Single and paired mutations in an antibody Fv designed against peptide deformylase

The target was peptide deformylase, the enzyme that removes the formyl group from the N-terminal methionine of newly made proteins. The site was a lysine-rich surface formed mainly by β-strands and an adjoining loop. All structures and outcomes described here came from computational prediction, and none was measured.

Target sequence: MIKTLIPCYDALLHTKVQKCSYNLDRSKISYRLHENMYHYNGIGLSANQIGINERVFVMISDLDTQETITCFNPKILKYSKDTVVMEEGCLSYPDVYLDVSRPESVVVKYEDEGKKVHKVKLEGLAARVFQHEYDHMEGIDFSQRANVAINTSKELTLN

Starting Fv: VH: EVQLVESGGGLVQPGRSLRLSCAASGFTYSSPEDHWARQVPGKGLEWVSGIDITINLIEYADSVKGRFAMSRDNAKNSLYLEMNSLRTEDTALYYCAKTLGEDEDDDDLTIGVWGQGTTVTVSS VL: DIQMTQSPSSLSASVGDRVTITCRASQSIEDQLSWYQQKPGKAPKLLINSASNLQSGVPPWFSGSGSGTDFTLTISSLQPEDFATYYCQQNYRSDWTFGQGTKVEIK

Computed backbone of the complex, before any changes:
Amino acid sequence: MIKTLIPCYDALLHTKVQKCSYNLDRSKISYRLHENMYHYNGIGLSANQIGINERVFVMISDLDTQETITCFNPKILKYSKDTVVMEEGCLSYPDVYLDVSRPESVVVKYEDEGKKVHKVKLEGLAARVFQHEYDHMEGIDFSQRANVAINTSKELTLN
Amino acid sequence: EVQLVESGGGLVQPGRSLRLSCAASGFTYSSPEDHWARQVPGKGLEWVSGIDITINLIEYADSVKGRFAMSRDNAKNSLYLEMNSLRTEDTALYYCAKTLGEDEDDDDLTIGVWGQGTTVTVSS
Amino acid sequence: DIQMTQSPSSLSASVGDRVTITCRASQSIEDQLSWYQQKPGKAPKLLINSASNLQSGVPPWFSGSGSGTDFTLTISSLQPEDFATYYCQQNYRSDWTFGQGTKVEIK
Repeated sequence: MIKTLIPCYDALLHTKVQKCSYNLDRSKISYRLHENMYHYNGIGLSANQIGINERVFVMISDLDTQETITCFNPKILKYSKDTVVMEEGCLSYPDVYLDVSRPESVVVKYEDEGKKVHKVKLEGLAARVFQHEYDHMEGIDFSQRANVAINTSKELTLN
Repeated sequence: EVQLVESGGGLVQPGRSLRLSCAASGFTYSSPEDHWARQVPGKGLEWVSGIDITINLIEYADSVKGRFAMSRDNAKNSLYLEMNSLRTEDTALYYCAKTLGEDEDDDDLTIGVWGQGTTVTVSS
Repeated sequence: DIQMTQSPSSLSASVGDRVTITCRASQSIEDQLSWYQQKPGKAPKLLINSASNLQSGVPPWFSGSGSGTDFTLTISSLQPEDFATYYCQQNYRSDWTFGQGTKVEIK
């Protein structure tokens, strides 16, 4: 089922998301994250962006193969010293693209659908997308990382 | 209780090499990472290198990158630092260290256990 | 590199005094800050990790606080055995760095 994206000013997007519920149906939420990520043409999507208060996101892990991973209870254990600037967009901020400096690699930990723990070093685009989605779990948007104020007020929206 | 014992320090001339060893004794923890640090007179503590063998990640401080090589023999629970092209600036007391050994939560990358150190002096 | 600046570099205090040592990071390190105690001729000993988490066996008159860039180690009632040099350390970026140390002398 396709969900409407939560407005960028909604408190759910600016509050740290707690660990996944013990009884969470991980297969179902993973499927829902995938279908919404594809619908909105994203390379990553966090559960809170579609109104689900669970600590999980989906991302494309390899652009060439279009492989995806669904990361439950993600953590970043270590950030690389070196940074790289890349242009980022966010599905919750339509038509906004910012140059964002982030560590070029990270060591991360996450659970899969079966609750198996994975520890891996991510580099390049995978590292970038993981950090972007992880920030959503921490209630941080990419404009904060770019140190740019974005108008987030809900003003007149005529469709 | 884990105790870490460094060895292999000594006096060497600039440009020469030394190999430091660190042996764990007592109870062995399933620690995520092993590290080398040094205490440089007048500058305090300095991180040198770290290893996470489970993901084949070895990292070095810029001051030693390309000259030092870190390794771990997991079967012997031993840590090594091969120091090549030594400079007078490498003179220090060298410590081996392990991150906190909590099996339930390997997220804690804080250094929790230090050895007593081995002295390296690089001087003509 | 993330620079860690401690203040003061040294201090003298009496037994029972409240002592505060500050550590400032050149950029945010969230809560990824540890405090170590080093006595003369001894290896460093971990006191606090994650800015405020007191290690088992560390006396209860030690505490840590702060997040982002500004951190504090507090010794609420200085004891004779607390004569030492104290170091902060960030483990946020892989280029882990230490503060320059704070020497605490007991009068």

Residues are numbered sequentially along each chain, not by an antibody scheme. Binder residues are marked heavy or light, and all others belong to the target. In the starting model, acidic binder residues paired with target K75, K78, K81, K109 and K119. Heavy I55 rested on V107 and K119, and light CDR3 ran alongside Y79. Each candidate was built on, and compared with, the current lead, initially the starting Fv.

The first candidate combined heavy E33D with light R93L and was computed to be about neutral. The shorter acid at heavy 33 paired with K119 instead of K78, while the leucine at light 93 kept the contact with Y79 and exchanged P103 for K81. Neither mutation was retained.

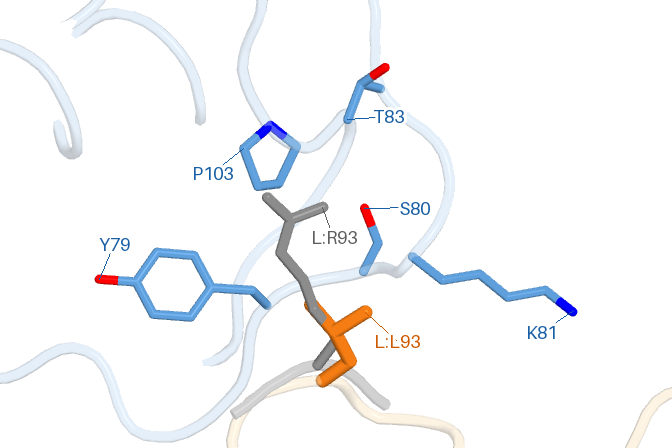
Light R93L near target Y79, K81 and P103, with the old side chain in gray, the new one in orange and target residues in blue. Here and below, any dashes link polar atoms that lie close in one sampled model; the description keeps to bonds found in a majority of the models.

Heavy D105Y was expected to enhance affinity. The aspartate in heavy CDR3 had only grazed K109, whereas the tyrosine hydrogen-bonded to K109 through its backbone and lay against V117 and K119. Heavy T54 and E104 also reached K119. An aromatic ring can cover a valine and the aliphatic stem of a lysine, which may explain the gain. This candidate became the current lead.

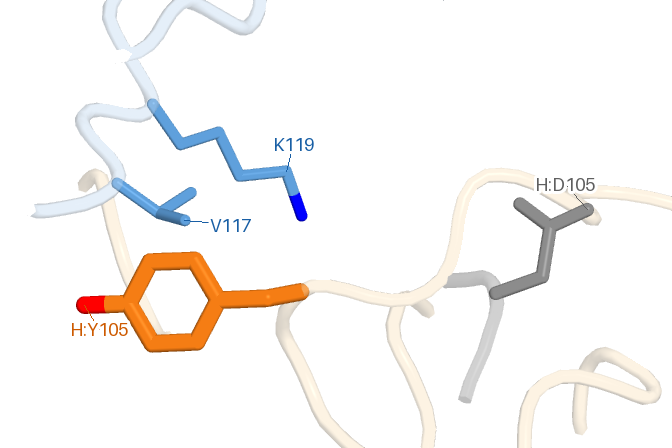
Heavy D105Y beside target V117 and K119, with the old binder laid onto the new pose.

Light R93Q was computed to be favorable and was carried forward. The arginine had lain against Y79 and K81 and hydrogen-bonded to the backbone of S80 and K81. Glutamine simply rested on S80 and K81, and heavy T54 lost touch with K119. Since hydrogen bonds were given up, the benefit plausibly came from removing a positive charge next to K81.

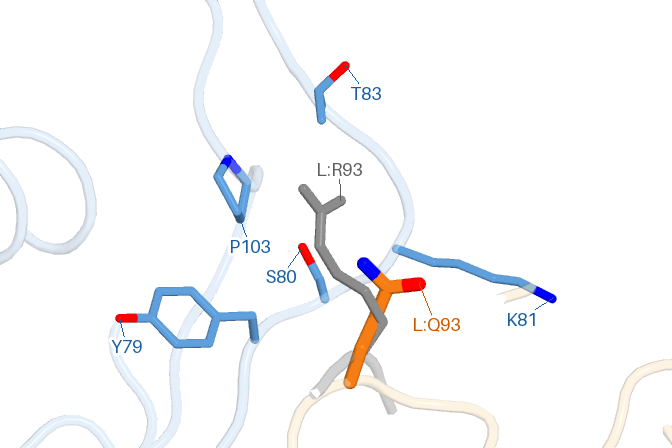
Light R93Q with target Y79, S80 and K81.

For heavy L109I, essentially no change in affinity was expected. Both isomers sat against L77, suggesting that this hydrophobic contact tolerated either branching pattern. The current lead kept its leucine.

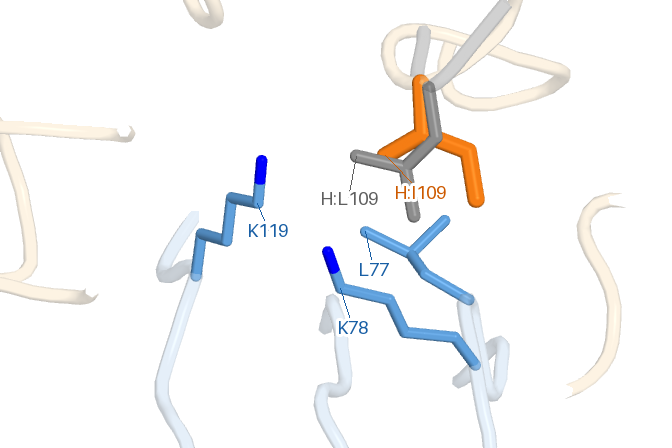
Heavy L109I with target L77 and K78.

Heavy I55V was expected to reduce affinity and was set aside. Isoleucine in heavy CDR2 had spanned V107 and K119. Valine, one carbon shorter, touched K119, V120 and K121 but no longer reached V107, so the hydrophobic contact with V107 was probably worth more than its replacements.

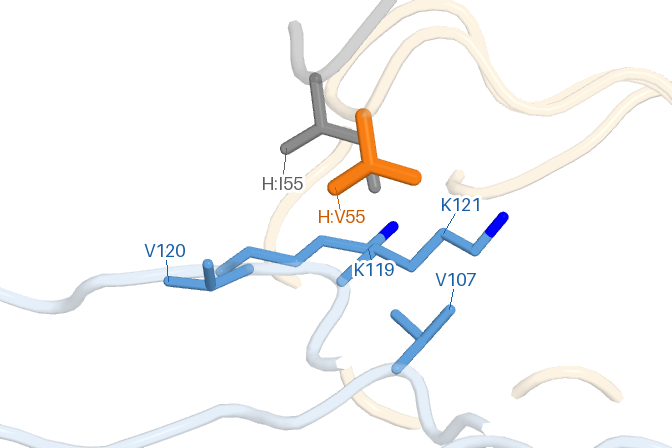
Heavy I55V among target V107, K119, V120 and K121.

A tyrosine at the same position, heavy I55Y, was computed to be strongly unfavorable. The ring retained K119 but also lost V107, and a new contact between heavy D107 and target K75 did not compensate. With both a smaller and a larger residue faring worse, the position appeared to select for shape. Isoleucine stayed.

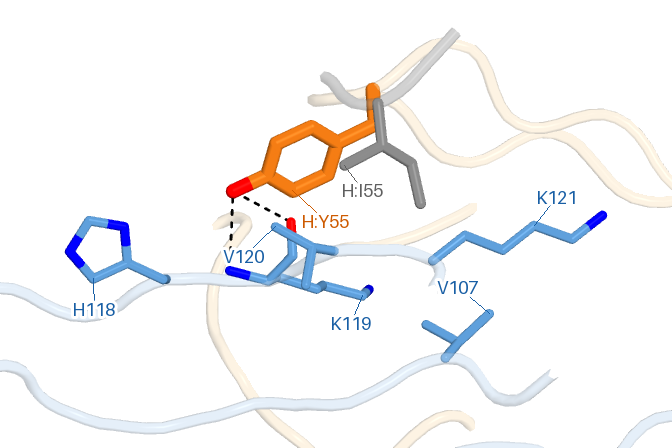
Heavy I55Y with target V107, K119 and neighboring residues.

Light Q32M left the predicted affinity about where it was. Methionine could not reproduce the glutamine's hydrogen bond to the L77 backbone and only brushed that residue, and light W96 came away from K78. A new hydrogen bond from light E30 to Y79 may have offset these losses. The mutation was not adopted.

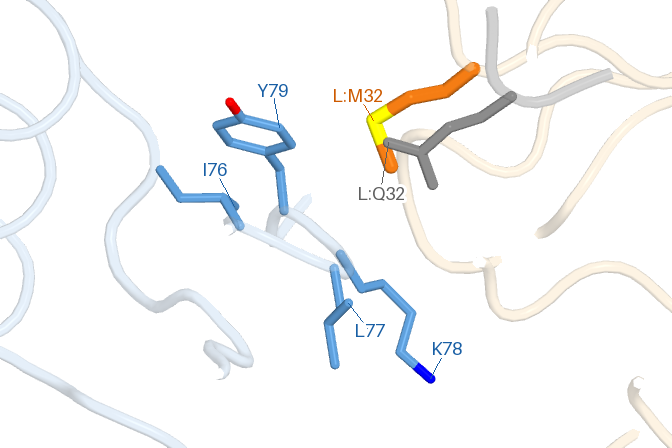
Light Q32M near target I76, L77, K78 and Y79.

The candidate carrying light Y92N was computed to be neither favorable nor unfavorable. Like tyrosine, asparagine lay against Y79 and formed a backbone-to-backbone hydrogen bond with it, and light E30 again bonded to Y79. A main-chain interaction needs no particular side chain, which probably accounts for the tolerance. The current lead was unchanged.

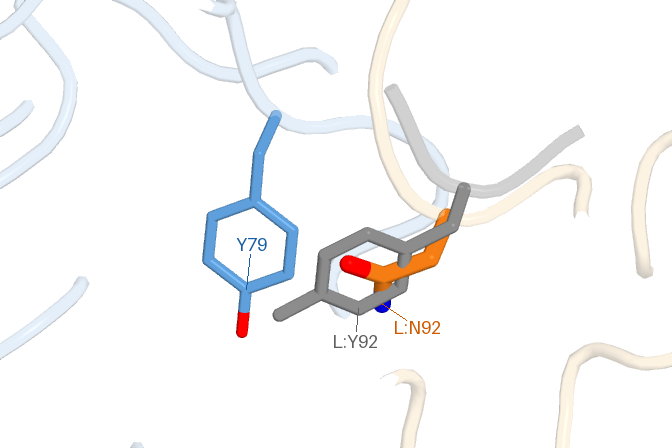
Light Y92N beside target Y79.

With light S94A, affinity was expected to fall. Serine had made its own backbone-to-backbone hydrogen bond with Y79, whereas alanine lost this bond and barely reached Y79 and K81. Although the bond belonged to the main chain, the hydroxyl may have helped hold the loop in a suitable conformation. Serine was kept.

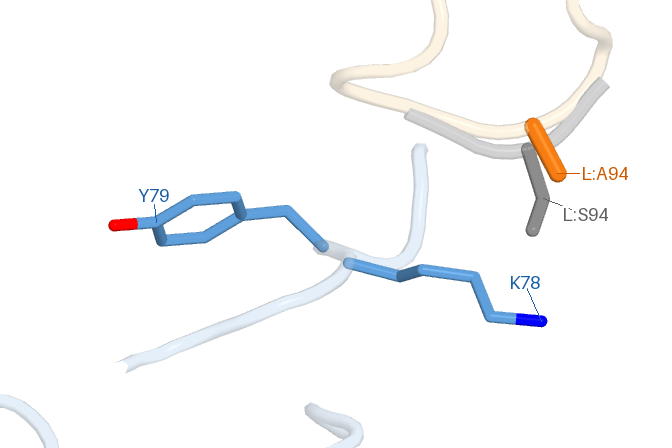
Light S94A with target K78 and Y79.

Heavy L57I together with light Q93D was expected to reduce affinity greatly, and both were discarded. Isoleucine preserved the leucine's contact with K121. Aspartate touched K81 without forming a salt bridge and lost S80. Light W96 left K78, while light E30 gained contacts with Y79 and R145. These shifts did not readily explain so large a loss, and neither mutation could be blamed individually.

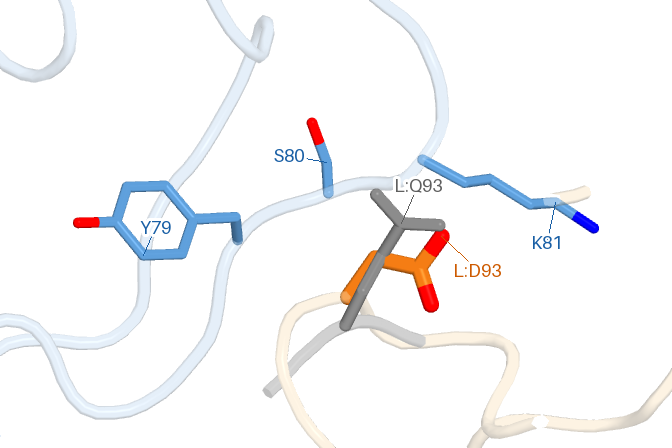
Light Q93D with target Y79, S80 and K81.

The pairing of light Y92F and light S94K was computed to be unfavorable. Both positions kept their backbone hydrogen bonds to Y79, and phenylalanine covered Y79 as tyrosine had, so the contacts offered no explanation. Because light 92 had tolerated asparagine, an added lysine near target K78 was the likelier cause, though it was not tested alone. The pair was dropped.

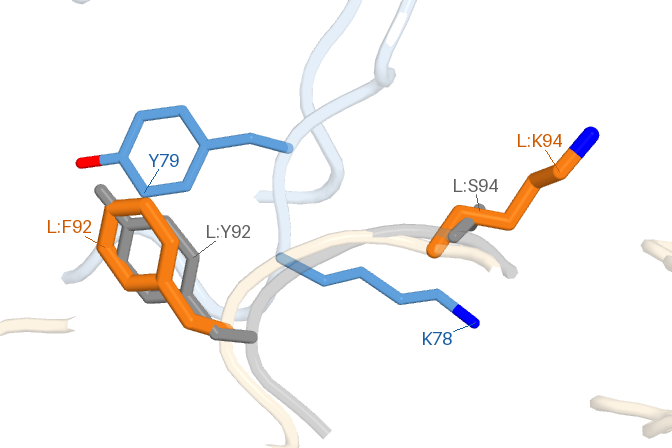
Light Y92F and S94K with target K78 and Y79.

Heavy I55T combined with heavy E104H was expected to reduce affinity. The smaller, more polar threonine lost both V107 and K119, while heavy 104 had no stable target contact before or after. Light E30 gained a hydrogen bond to Y79. The result agreed with the other substitutions at heavy 55, although the loss of a negative charge at heavy 104 could also have contributed. Neither was kept.

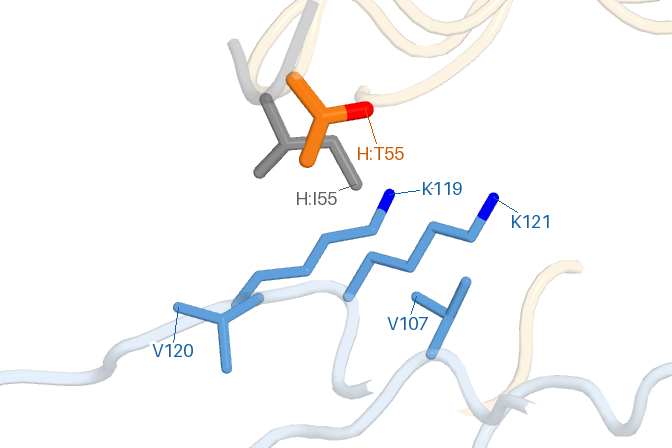
Heavy I55T near target V107, K119, V120 and K121.

Light E30R and light S94T, introduced together, were computed to be favorable and gave the new current lead. Glutamate in light CDR1 had made only marginal contact with Y79. The longer arginine lay against Y79 and hydrogen-bonded both to it and to the I76 backbone. Threonine preserved the serine's hydroxyl and backbone bond to Y79, and heavy D108 gained a salt bridge with K119. The arginine showed the more visible change, but the two contributions were not separated.

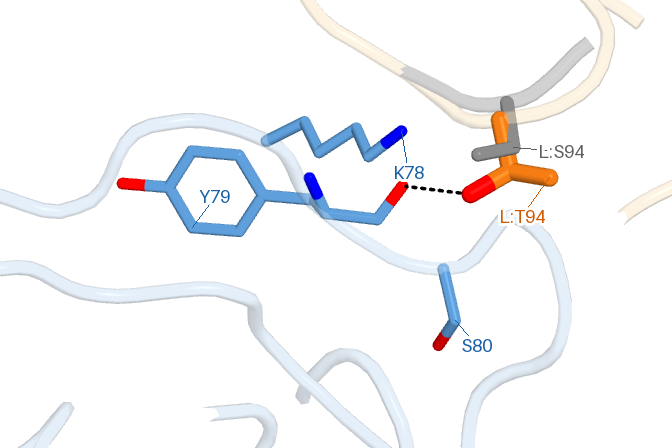
Light S94T with target K78, Y79 and S80.

Light N91Y with light Q93L was expected to reduce affinity sharply. Tyrosine, like asparagine, only skimmed L77 and K78, and leucine added Y79 to the glutamine's contact with K81. Elsewhere, heavy D108 lost its salt bridges to K109 and K119, heavy E33 replaced heavy E59 at K78, and heavy D107 paired with K75. The bulky ring may have disturbed the neighboring heavy chain loops, but the leucine could not be ruled out. The current lead stood.

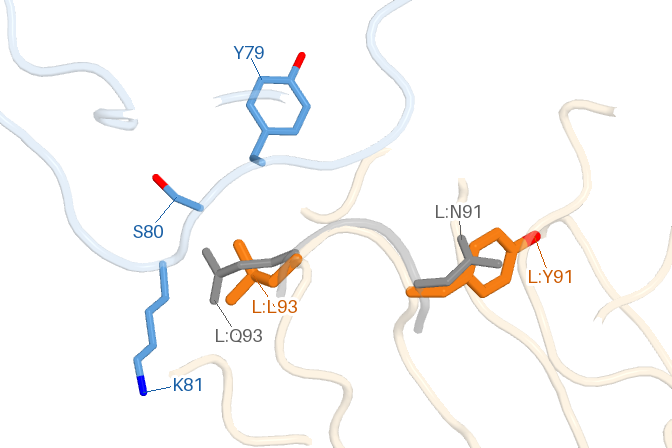
Light Q93L and N91Y, shown with target Y79, S80 and K81.

Restoring the original residue through light Q93R was computed to be strongly unfavorable. Arginine rested on K81 just as glutamine had, and heavy E33 gained a salt bridge with K78, so no lost contact accounted for the result. It did mirror the earlier gain from R93Q, supporting the inference that a positive charge was poorly accommodated beside K81. Glutamine was retained.

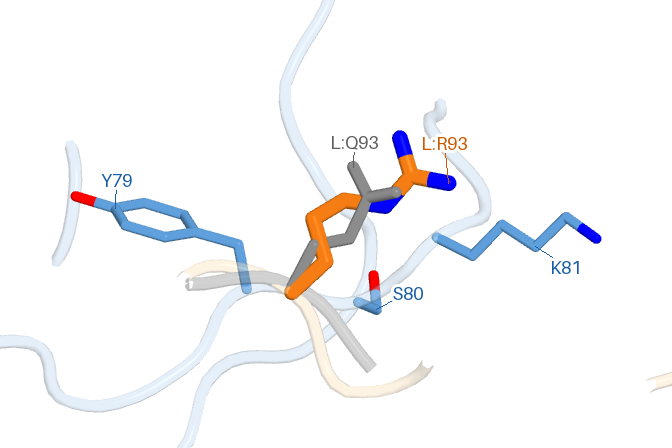
Light Q93R with target Y79, S80 and K81.

Heavy D52E was expected to reduce affinity and was not pursued. Glutamate kept the aspartate's salt bridge with K119 and also pressed against that lysine. However, heavy I55 shifted from K119 to V120, and heavy E33 moved from K119 to K78, where heavy E59 lost its pairing. The extra methylene seemed to crowd the other partners of K119, despite a new backbone hydrogen bond to it from heavy E104.

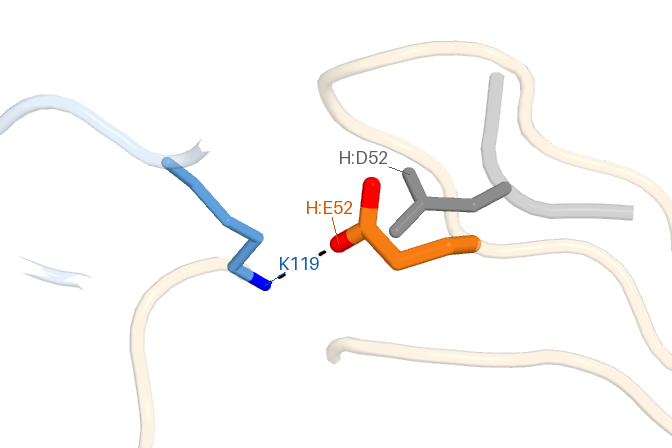
Heavy D52E beside target K119.

Light W96Y was computed to be favorable and was adopted. Tryptophan had scarcely touched K78, whereas tyrosine lay against it and formed a hydrogen bond, probably because its hydroxyl offered the lysine an acceptor. Heavy I55 regained V107, and heavy E33 took over from heavy E59 at K78. Heavy K65 came close to the like-charged K81, a possible liability.

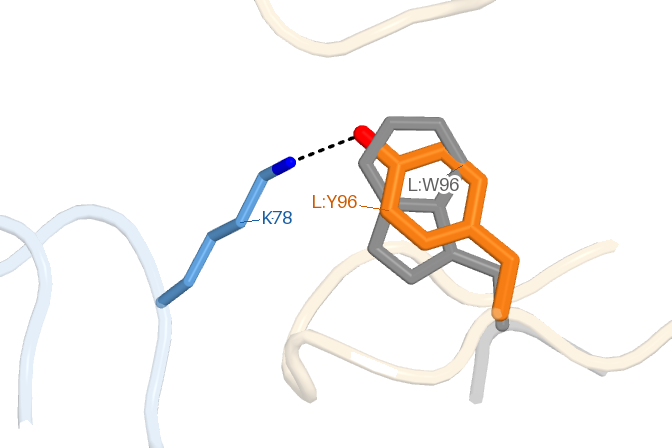
Light W96Y beside target K78.

This candidate was the best overall, carrying heavy D105Y and light E30R, R93Q, S94T and W96Y. It was computed to be far more favorable than the starting Fv, and its interface was predicted with confidence. Heavy Y105 was no longer among the contacting residues, so its role in this model was uncertain.

Final Fv: VH: EVQLVESGGGLVQPGRSLRLSCAASGFTYSSPEDHWARQVPGKGLEWVSGIDITINLIEYADSVKGRFAMSRDNAKNSLYLEMNSLRTEDTALYYCAKTLGEDEYDDDLTIGVWGQGTTVTVSS VL: DIQMTQSPSSLSASVGDRVTITCRASQSIRDQLSWYQQKPGKAPKLLINSASNLQSGVPPWFSGSGSGTDFTLTISSLQPEDFATYYCQQNYQTDYTFGQGTKVEIK

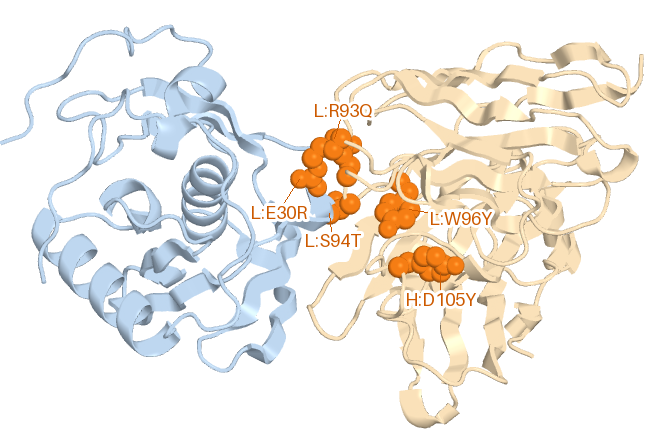
The final complex, with the target in pale blue, the binder in pale orange and side chains that differ from the start as orange spheres.

Overall, the predictions favored a binder that met the target's lysines with acids and followed the strand from I76 to Y79 with hydrogen bonds. Heavy E33, D52, E102, D106 and D108 served K75, K78, K109 and K119, while heavy D62 and light D1 and D95 served K81. Along the strand, the preferred set was arginine at light 30, a small hydroxyl residue at light 94 and tyrosine at light 96, with main-chain bonds to Y79 from light 92 and 94. Hydrophobic contact was best supplied by isoleucine at heavy 55 against V107, and by leucine or isoleucine at heavy 109 against L77. Neutral, polar glutamine suited light 93. The predictions argued against arginine at light 93, alanine at light 94, a longer acid at heavy 52, and either shrinking or enlarging heavy 55.